The starting design is a 69-residue minibinder that lays its first and third helices against a mostly helical surface of ribose-phosphate pyrophosphokinase from Sphingosinicellaceae. All structures, gains, losses and ties described here are computed rather than measured.

Target sequence: MDELEAYLIAAAKVRESVTYGEVFAAFGLPFQRFQVGALCAALDSVDQVQRGKDRPELAVLVVRGSDRLPGQGWWLSKHPAQAEWTGPFVGPAAAAYVRDIQRRTFDWWETADADG

Starting design: SDGLTQEEIEAEVFDYFIRNAKRLADMSVEEIQALVRGFKREGTKLAIQIAENLELFLLLARKVPLPNQ

A model of the two together, with the target as the first chain:
């Protein structure tokens, strides 16, 4: 729990997204596509902790290497009724949507970092 | 399960976690370990894959080491 959260906070503080493969590598694990669901569930747990502390969510920072957008797990884990996004999960409109969320996360941690 | 391709099994495992992520976030380590034992007891290829991915969830979300590693 703390290690995945800490990894993503560190990425947020330097304004970087990370790939799914980089997360598995940080845990000493090979990247296998069928394990992405378990990681997505773990990221939901991380985001629940952030919400409890009134911090921005972090799962949006975990992206595919190919297009640097979150995988289907992120898009689908926000239940369709909860997610306002009705467009495709790839392409420039999706990228703009994701980048805006990531930017707000990065900006939040920049303020927190400046205080410490 | 019987007759599922590996691709179908992977899709079902993914779907299980998408459907159950919020529930798993609220479960204790012991409750999730009970799910693992139940799926292993069921013994289908799909159930074993779900069980192994629940162990991965415990590592990533709860810092519980993988068994036999």

Along binder helix 1, E10 rests on target F34, while F14, F17 and I18 between them cover target G37, A38, A41 and G73. Binder A21 and A25 continue the row toward target D44 and S45. From helix 3, N53, F57 and A61 meet the target alanines A38, A41 and A42, and L56, L59 and L60 reach a hydrophobic patch formed by target F24, F27, L29 and L39.

## Round 1: A21I and A25V

Two helix 1 alanines become larger, branched residues. Binder A21 touches target A41 and D44, and A25 touches target S45. With these substitutions, binding is predicted to improve.

I21 keeps the alanine's contacts and adds target C40, V25 spans target D44 and S45, and binder K22 forms a salt bridge with target D44. The added bulk probably fills space left by the alanines, although this round cannot divide the credit. The variant becomes the parent, the design on which further substitutions are made and against which they are judged.

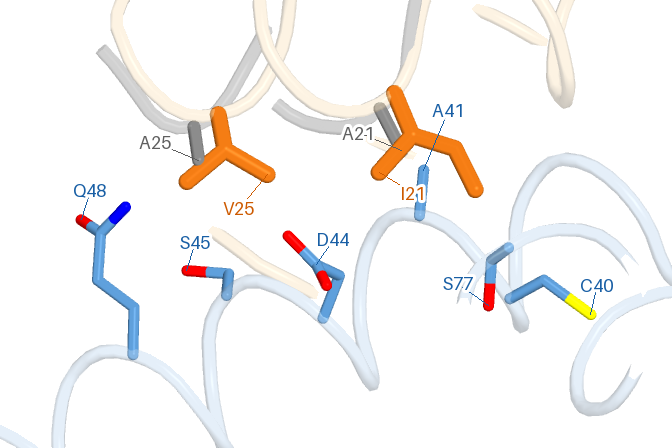
A21I and A25V beside target C40, A41, D44 and S45, with old side chains in gray, new ones in orange and target residues in blue. In every panel, a dashed line is a polar contact in that particular model; the text goes by what most predictions agree on, which may be fewer bonds.

## Round 2: E10M

Methionine replaces a helix 1 glutamate that, in the parent, lies against target F34 and forms a salt bridge with target R33. The prediction for E10M is much weaker binding.

M10 still meets target F34, but the salt bridge is gone, and the distant binder K63 no longer rests on target E3. Removing a negative charge near the arginine is a plausible cause. The parent keeps E10.

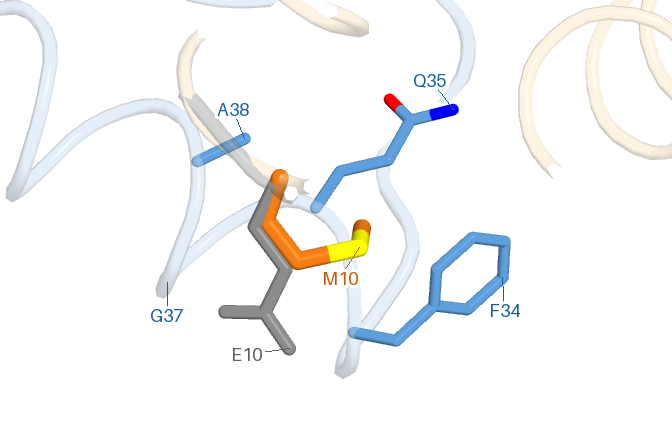
E10M near target F34, Q35, G37 and A38, with the old binder superimposed on the new pose.

## Round 3: F14A and L59G

Both interface helices lose a large side chain. Binder F14 covers target G37, Q72 and G73, and L59 touches the target loop residue L29. For this variant, the computed affinity declines sharply.

No reliable bound arrangement emerges, and the pair is dropped. Alanine probably cannot cover the backbone exposed at the target glycines, and glycine may destabilize helix 3. Either or both could be responsible.

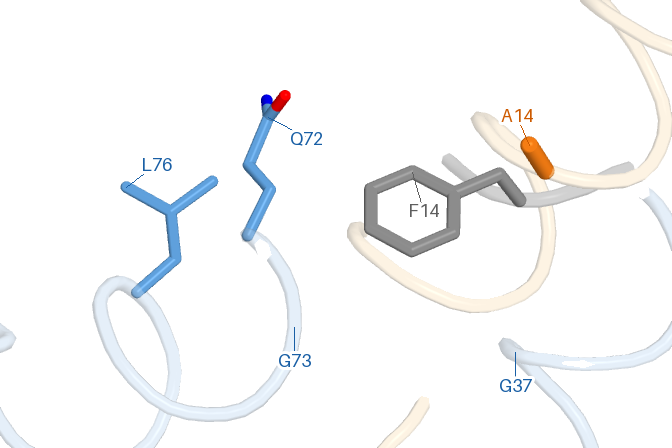
F14A with target G37, Q72, G73 and L76.

## Round 4: I21W and D26Y

Two aromatic residues enter helix 1. Binder I21 sits on target C40, A41 and D44, while D26 only grazes target Q48. If both substitutions were made, binding would be expected to suffer badly.

W21 leaves target D44 and extends to G73 and S77, and Y26 settles against target Q48. Binder I18 loses target G73, while K63 shifts from target E3 to D2. The indole may be too large for this site, but the tyrosine could also contribute. Neither is retained.

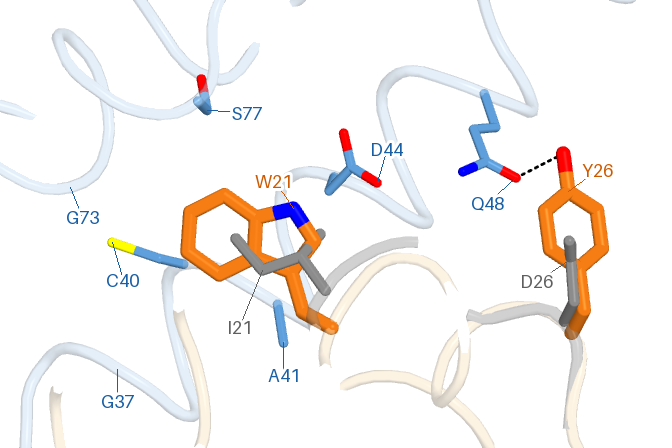
I21W and D26Y among target C40, A41, D44, Q48, G73 and S77.

## Round 5: F17S

Serine replaces the helix 1 phenylalanine that lies over target G37 and A38. The modelled result is far worse binding.

S17 reaches only target G37, and the neighboring binder F14 loses target Q72 and G73. Glycine and alanine present a shallow surface, so the binder probably has to supply the nonpolar bulk, which a small polar residue cannot do. F17 stays.

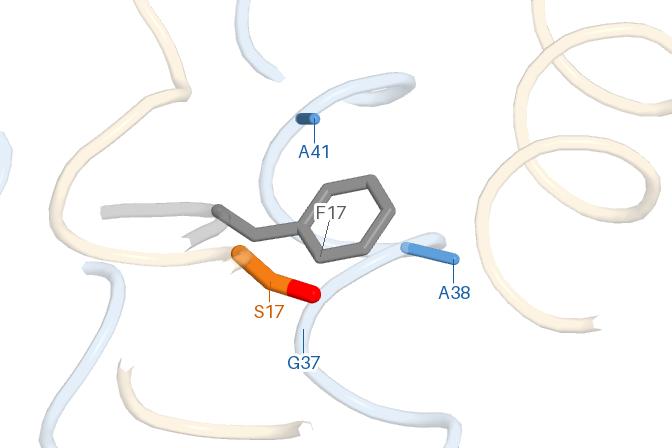
F17S opposite target G37, A38 and A41.

## Round 6: F17P

The same ring over target G37 and A38 is now exchanged for proline. For the F17P variant, predicted affinity falls steeply.

The binder cannot be placed on the target with confidence. Proline removes the aromatic surface and lacks the amide hydrogen needed for helical hydrogen bonding, so it probably distorts helix 1 as well. The parent is unchanged.

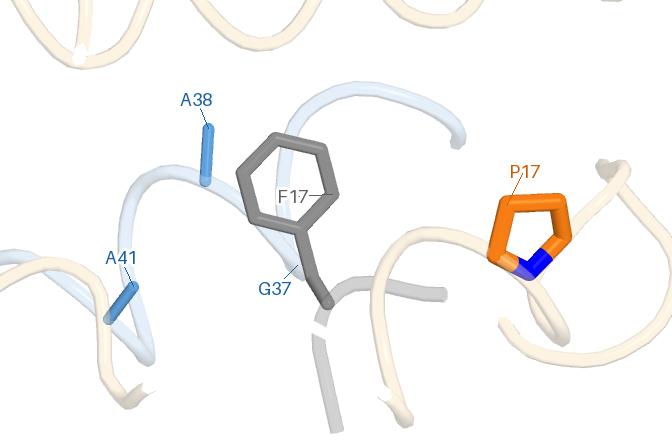
F17P near target G37, A38 and A41, with the variant superimposed on the earlier design's pose.

## Round 7: E10W and N53V

Two polar residues become hydrophobic. Binder E10 pairs with target R33 and touches F34, while N53, on helix 3, only brushes target F34, Q35 and A38. Were these substitutions made, the expected result would be severely compromised binding.

W10 lies against target R33 and F34 without a salt bridge, and V53 closes on the residues that asparagine brushed. Binder Q49 gains target F34, F57 and L60 gain target A38, and F14 loses target G37. The extra packing does not account for the decline. Loss of the charge at position 10 would agree with round 2, but the valine's role is unresolved. Both are discarded.

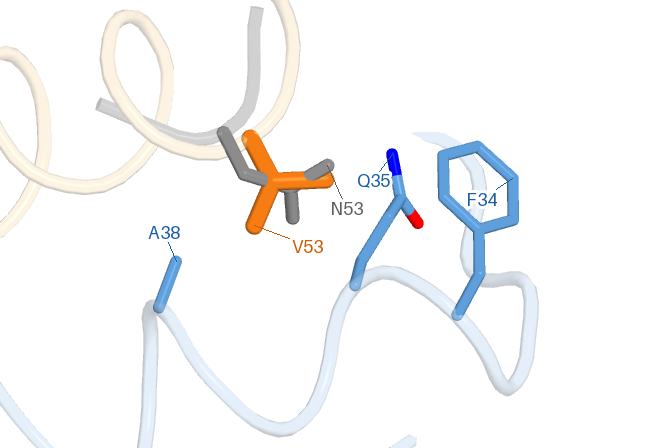
N53V beside target F34, Q35 and A38.

## Round 8: Q49M and L56Y

Both substitutions fall on helix 3, where Q49 skims target F34 and L56 rests on target Q35 and A38. The computed verdict on the pair is weaker binding.

M49 finds no consistent partner. Y56 keeps target Q35 but trades A38 for L29, which binder L60 now also touches, and I18 loses target G73. Tyrosine may fit the leucine's site poorly, though its effect is not isolated. The parent stands.

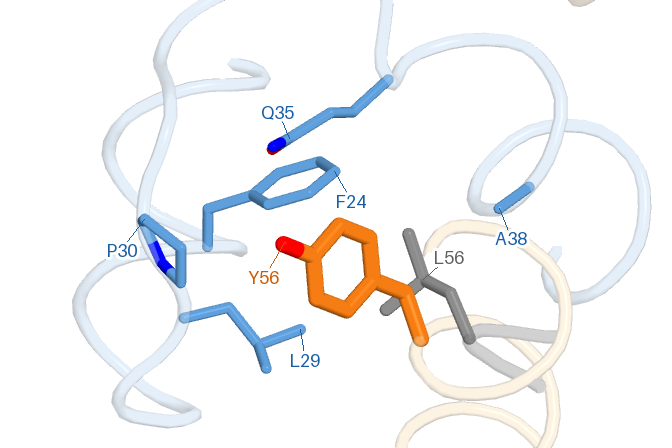
L56Y with target F24, L29, P30, Q35 and A38.

## Round 9: V25A and F57Y

Binder V25, which touches target D44 and S45, returns to alanine, and F57, which lies on target A41 and A42, gains a hydroxyl. For this variant, predicted affinity holds roughly steady.

A25 makes only a glancing contact with target Q48. Y57 stays on both target alanines and forms a hydrogen bond to target S45. Either both changes matter little, or the new bond offsets the lost packing. The pair is not carried forward.

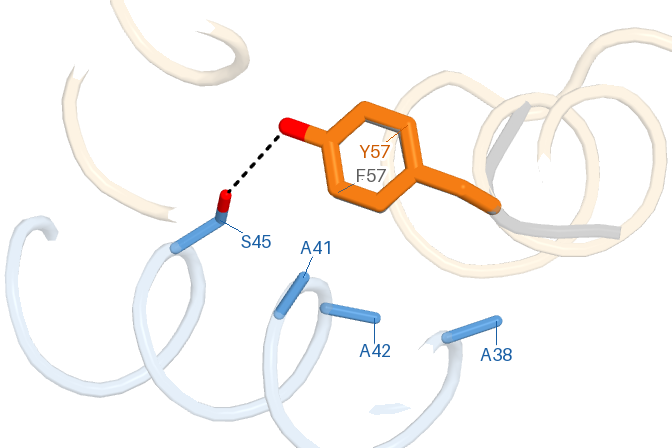
F57Y beside target A38, A41, A42 and S45.

## Round 10: Q49I

Isoleucine replaces the binder glutamine that just reaches target F34. If Q49I were made, binding would be expected to remain about the same.

I49 sits more firmly on target F34, while binder F14 loses target G37. A hydrophobic contact from this position appears to bring little net benefit, and Q49 is kept.

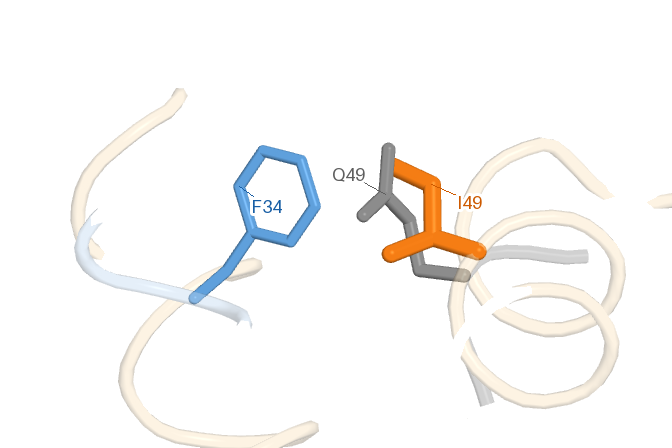
Q49I next to target F34.

## Round 11: F14I and L56Q

Binder F14, over target G37, Q72 and G73, becomes a branched aliphatic residue, and L56, against target Q35 and A38, becomes polar. The prediction is much poorer binding.

The modelled complex is too uncertain for contacts to be assigned. As in round 3, the ring at position 14 is removed together with a helix 3 leucine, so a loss of nonpolar cover on either helix could explain the result. Neither substitution is adopted.

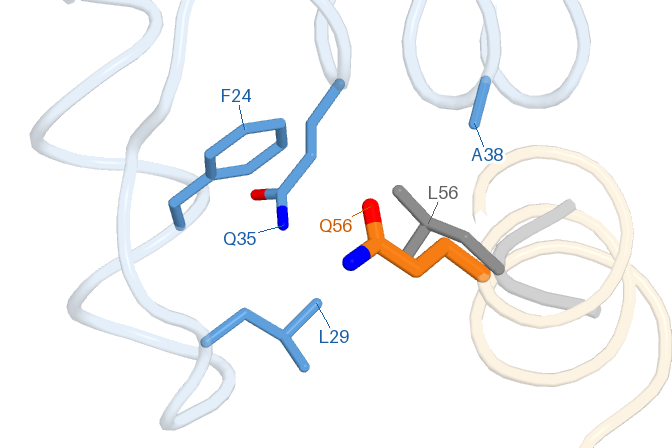
L56Q with target F24, L29, Q35 and A38.

## Round 12: F14H

Here F14 changes alone, placing histidine where the phenyl ring meets target G37, Q72 and G73. For the F14H variant, modelled affinity drops by a large margin.

H14 makes only faint contact with target G37 and Q72 and none with G73, although binder Q49 gains target F34. A smaller, more polar ring seems unable to cover this glycine-rich surface, suggesting that size and hydrophobicity matter beyond aromatic character. F14 remains.

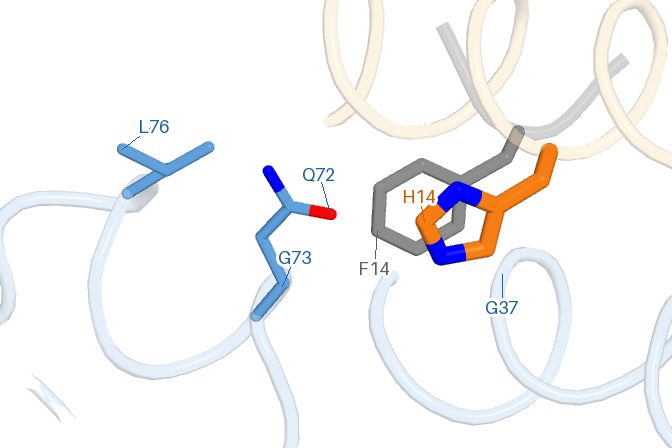
F14H facing target G37, Q72, G73 and L76.

## Round 13: K63Y

Binder K63 lies in the loop after helix 3 and forms a salt bridge with target E3. With tyrosine in its place, binding is predicted to be essentially unaffected.

Y63 rests against target D2 and E3, and binder I18 loses target G73. A salt bridge at the edge of an interface competes with water and is often worth little, which may be why packing can stand in for it. The parent keeps K63.

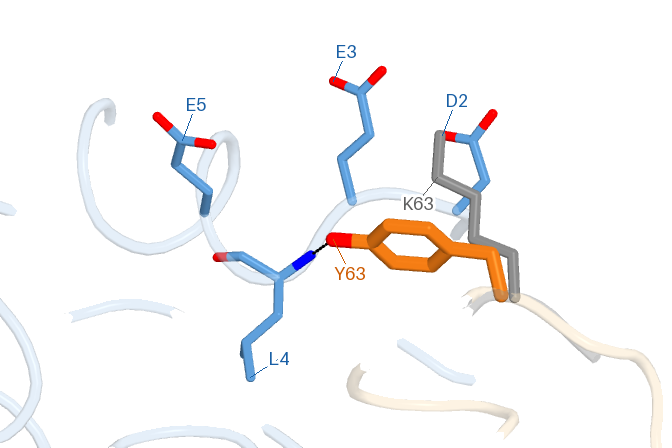
K63Y near target D2, E3, L4 and E5.

## Round 14: F57Y

The binder ring on target A41 and A42 again becomes tyrosine, this time with V25 in place. The computed call is no appreciable difference in binding.

Y57 holds the same alanines, with no hydrogen bond to target S45. The ring probably does the work in both residues, and F57 is retained. Read alongside round 9, this also suggests that valine at position 25 offers little over alanine, at least when Y57 is present.

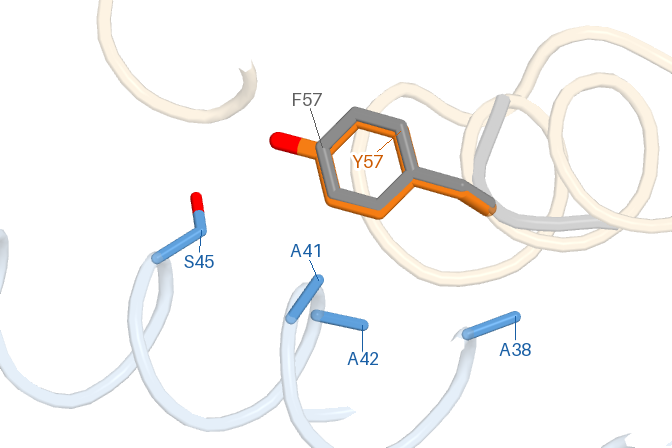
F57Y with target A38, A41, A42 and S45.

## Round 15: F17Y and K22N

Binder F17, on target G37 and A38, gains a hydroxyl. Asparagine replaces K22, which forms a salt bridge with target D44 but also lies near the positively charged target R51. For this variant, predicted affinity declines greatly.

No dependable binding geometry is obtained. The hydroxyl may be buried without a partner, or losing the salt bridge may outweigh any relief of charge repulsion. The two possibilities cannot be separated, and the parent is kept.

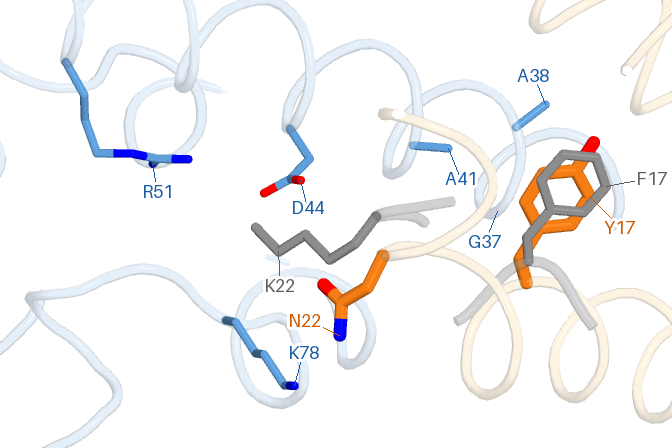
F17Y and K22N with target G37, A38, A41, D44 and R51.

## Round 16: E10D

The binder glutamate that pairs with target R33 and touches F34 is shortened by one methylene group. If E10D were made, binding would be expected to change little.

D10 keeps target F34 but forms no salt bridge. Methionine also loses that bridge and fares far worse, so the direct pairing seems dispensable. A negative or strongly polar group near target R33 better explains the variants at this position. E10 stays in the parent.

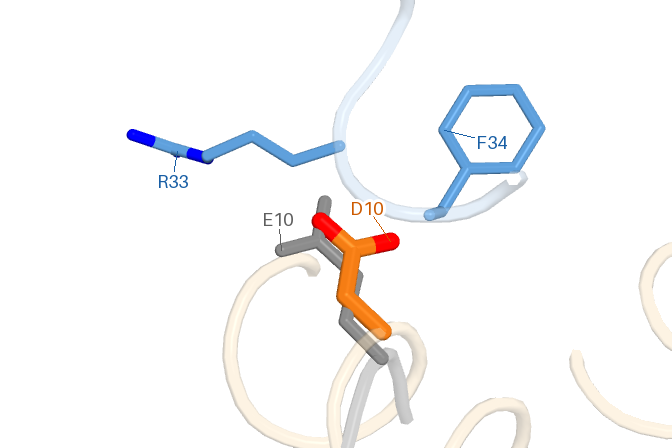
E10D beside target R33 and F34.

## Round 17: N53S

Serine replaces the helix 3 asparagine that lightly touches target F34, Q35 and A38. The prediction for N53S is better binding.

S53 forms a hydrogen bond to the backbone of target F34. Binder Q49 and E52 now lie against that phenylalanine, and E10 against target R33. In exchange, binder F14, I18 and I21 lose target G37, G73 and C40, respectively. The shorter side chain probably lets helix 3 settle around target F34 while giving the hydroxyl a partner. This variant becomes the parent.

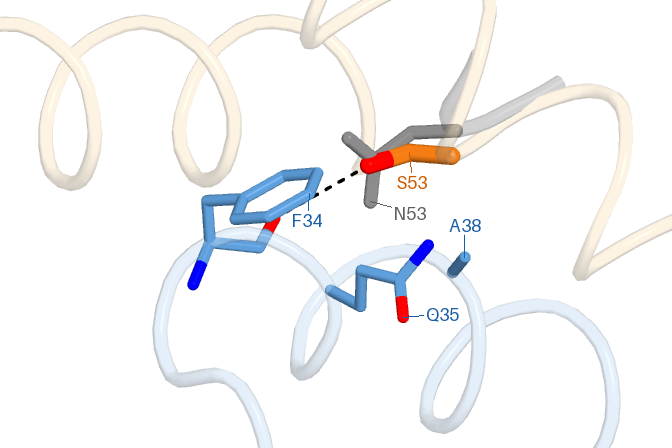
N53S next to target F34, Q35 and A38.

## Round 18: F17T and L59T

Threonine replaces both F17, which covers target G37 and A38, and L59, which in the new parent only grazes target L29. For this variant, computed affinity declines.

T17 retains only target G37, and T59 has no persistent contact. Binder V13, F14 and I18 gain target F34, G37 and C40, respectively, while E10, F14 and Q49 lose target R33, G73 and F34. Loss of the ring is a likely contributor given round 5, though L59T may share the cost. Neither is kept.

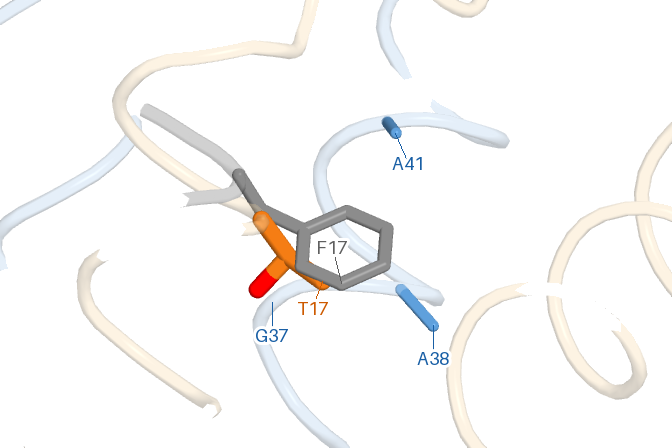
F17T opposite target G37, A38 and A41.

## The final design and what the target favors

The best design is the round 17 variant, which carries A21I, A25V and N53S. It is predicted to bind far better than the starting design, and its interface is modelled with confidence.

Final design: SDGLTQEEIEAEVFDYFIRNIKRLVDMSVEEIQALVRGFKREGTKLAIQIAESLELFLLLARKVPLPNQ

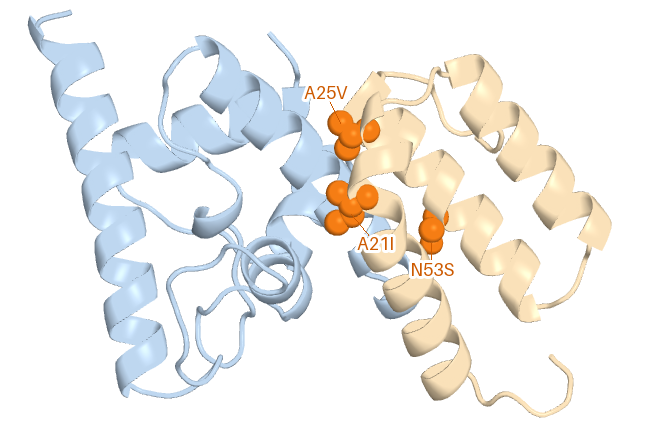
The whole final complex, with the target in pale blue, the binder in pale orange and side chains that differ from the start as orange spheres.

The predictions favor a binder that covers the target's glycines and alanines with large nonpolar side chains. Phenylalanine is preferred at binder position 14, against target Q72 and G73, and at 17, over target G37 and A38. Medium-sized branched residues at 21 and 25 are favored as a pair along target A41, D44 and S45, with 25 apparently the less demanding. Position 10 favors an acidic residue near target R33, either glutamate or aspartate.

On helix 3, the predictions favor a small hydrogen-bonding serine at 53, beside the backbone of target F34, and accept phenylalanine or tyrosine at 57. Binder L56 and L60 cover the hydrophobic patch around target F24, F27 and L39, although neither is tested alone. Binder positions 49 and 63 tolerate isoleucine and tyrosine, respectively, without benefit.

The predictions argue against smaller or more polar residues at 14 and 17, proline within helix 1, and a hydrophobic residue at 10. Less certainly, because the evidence comes from paired substitutions, they also discourage bulky aromatics at 21 and 56 and removal of the binder's K22.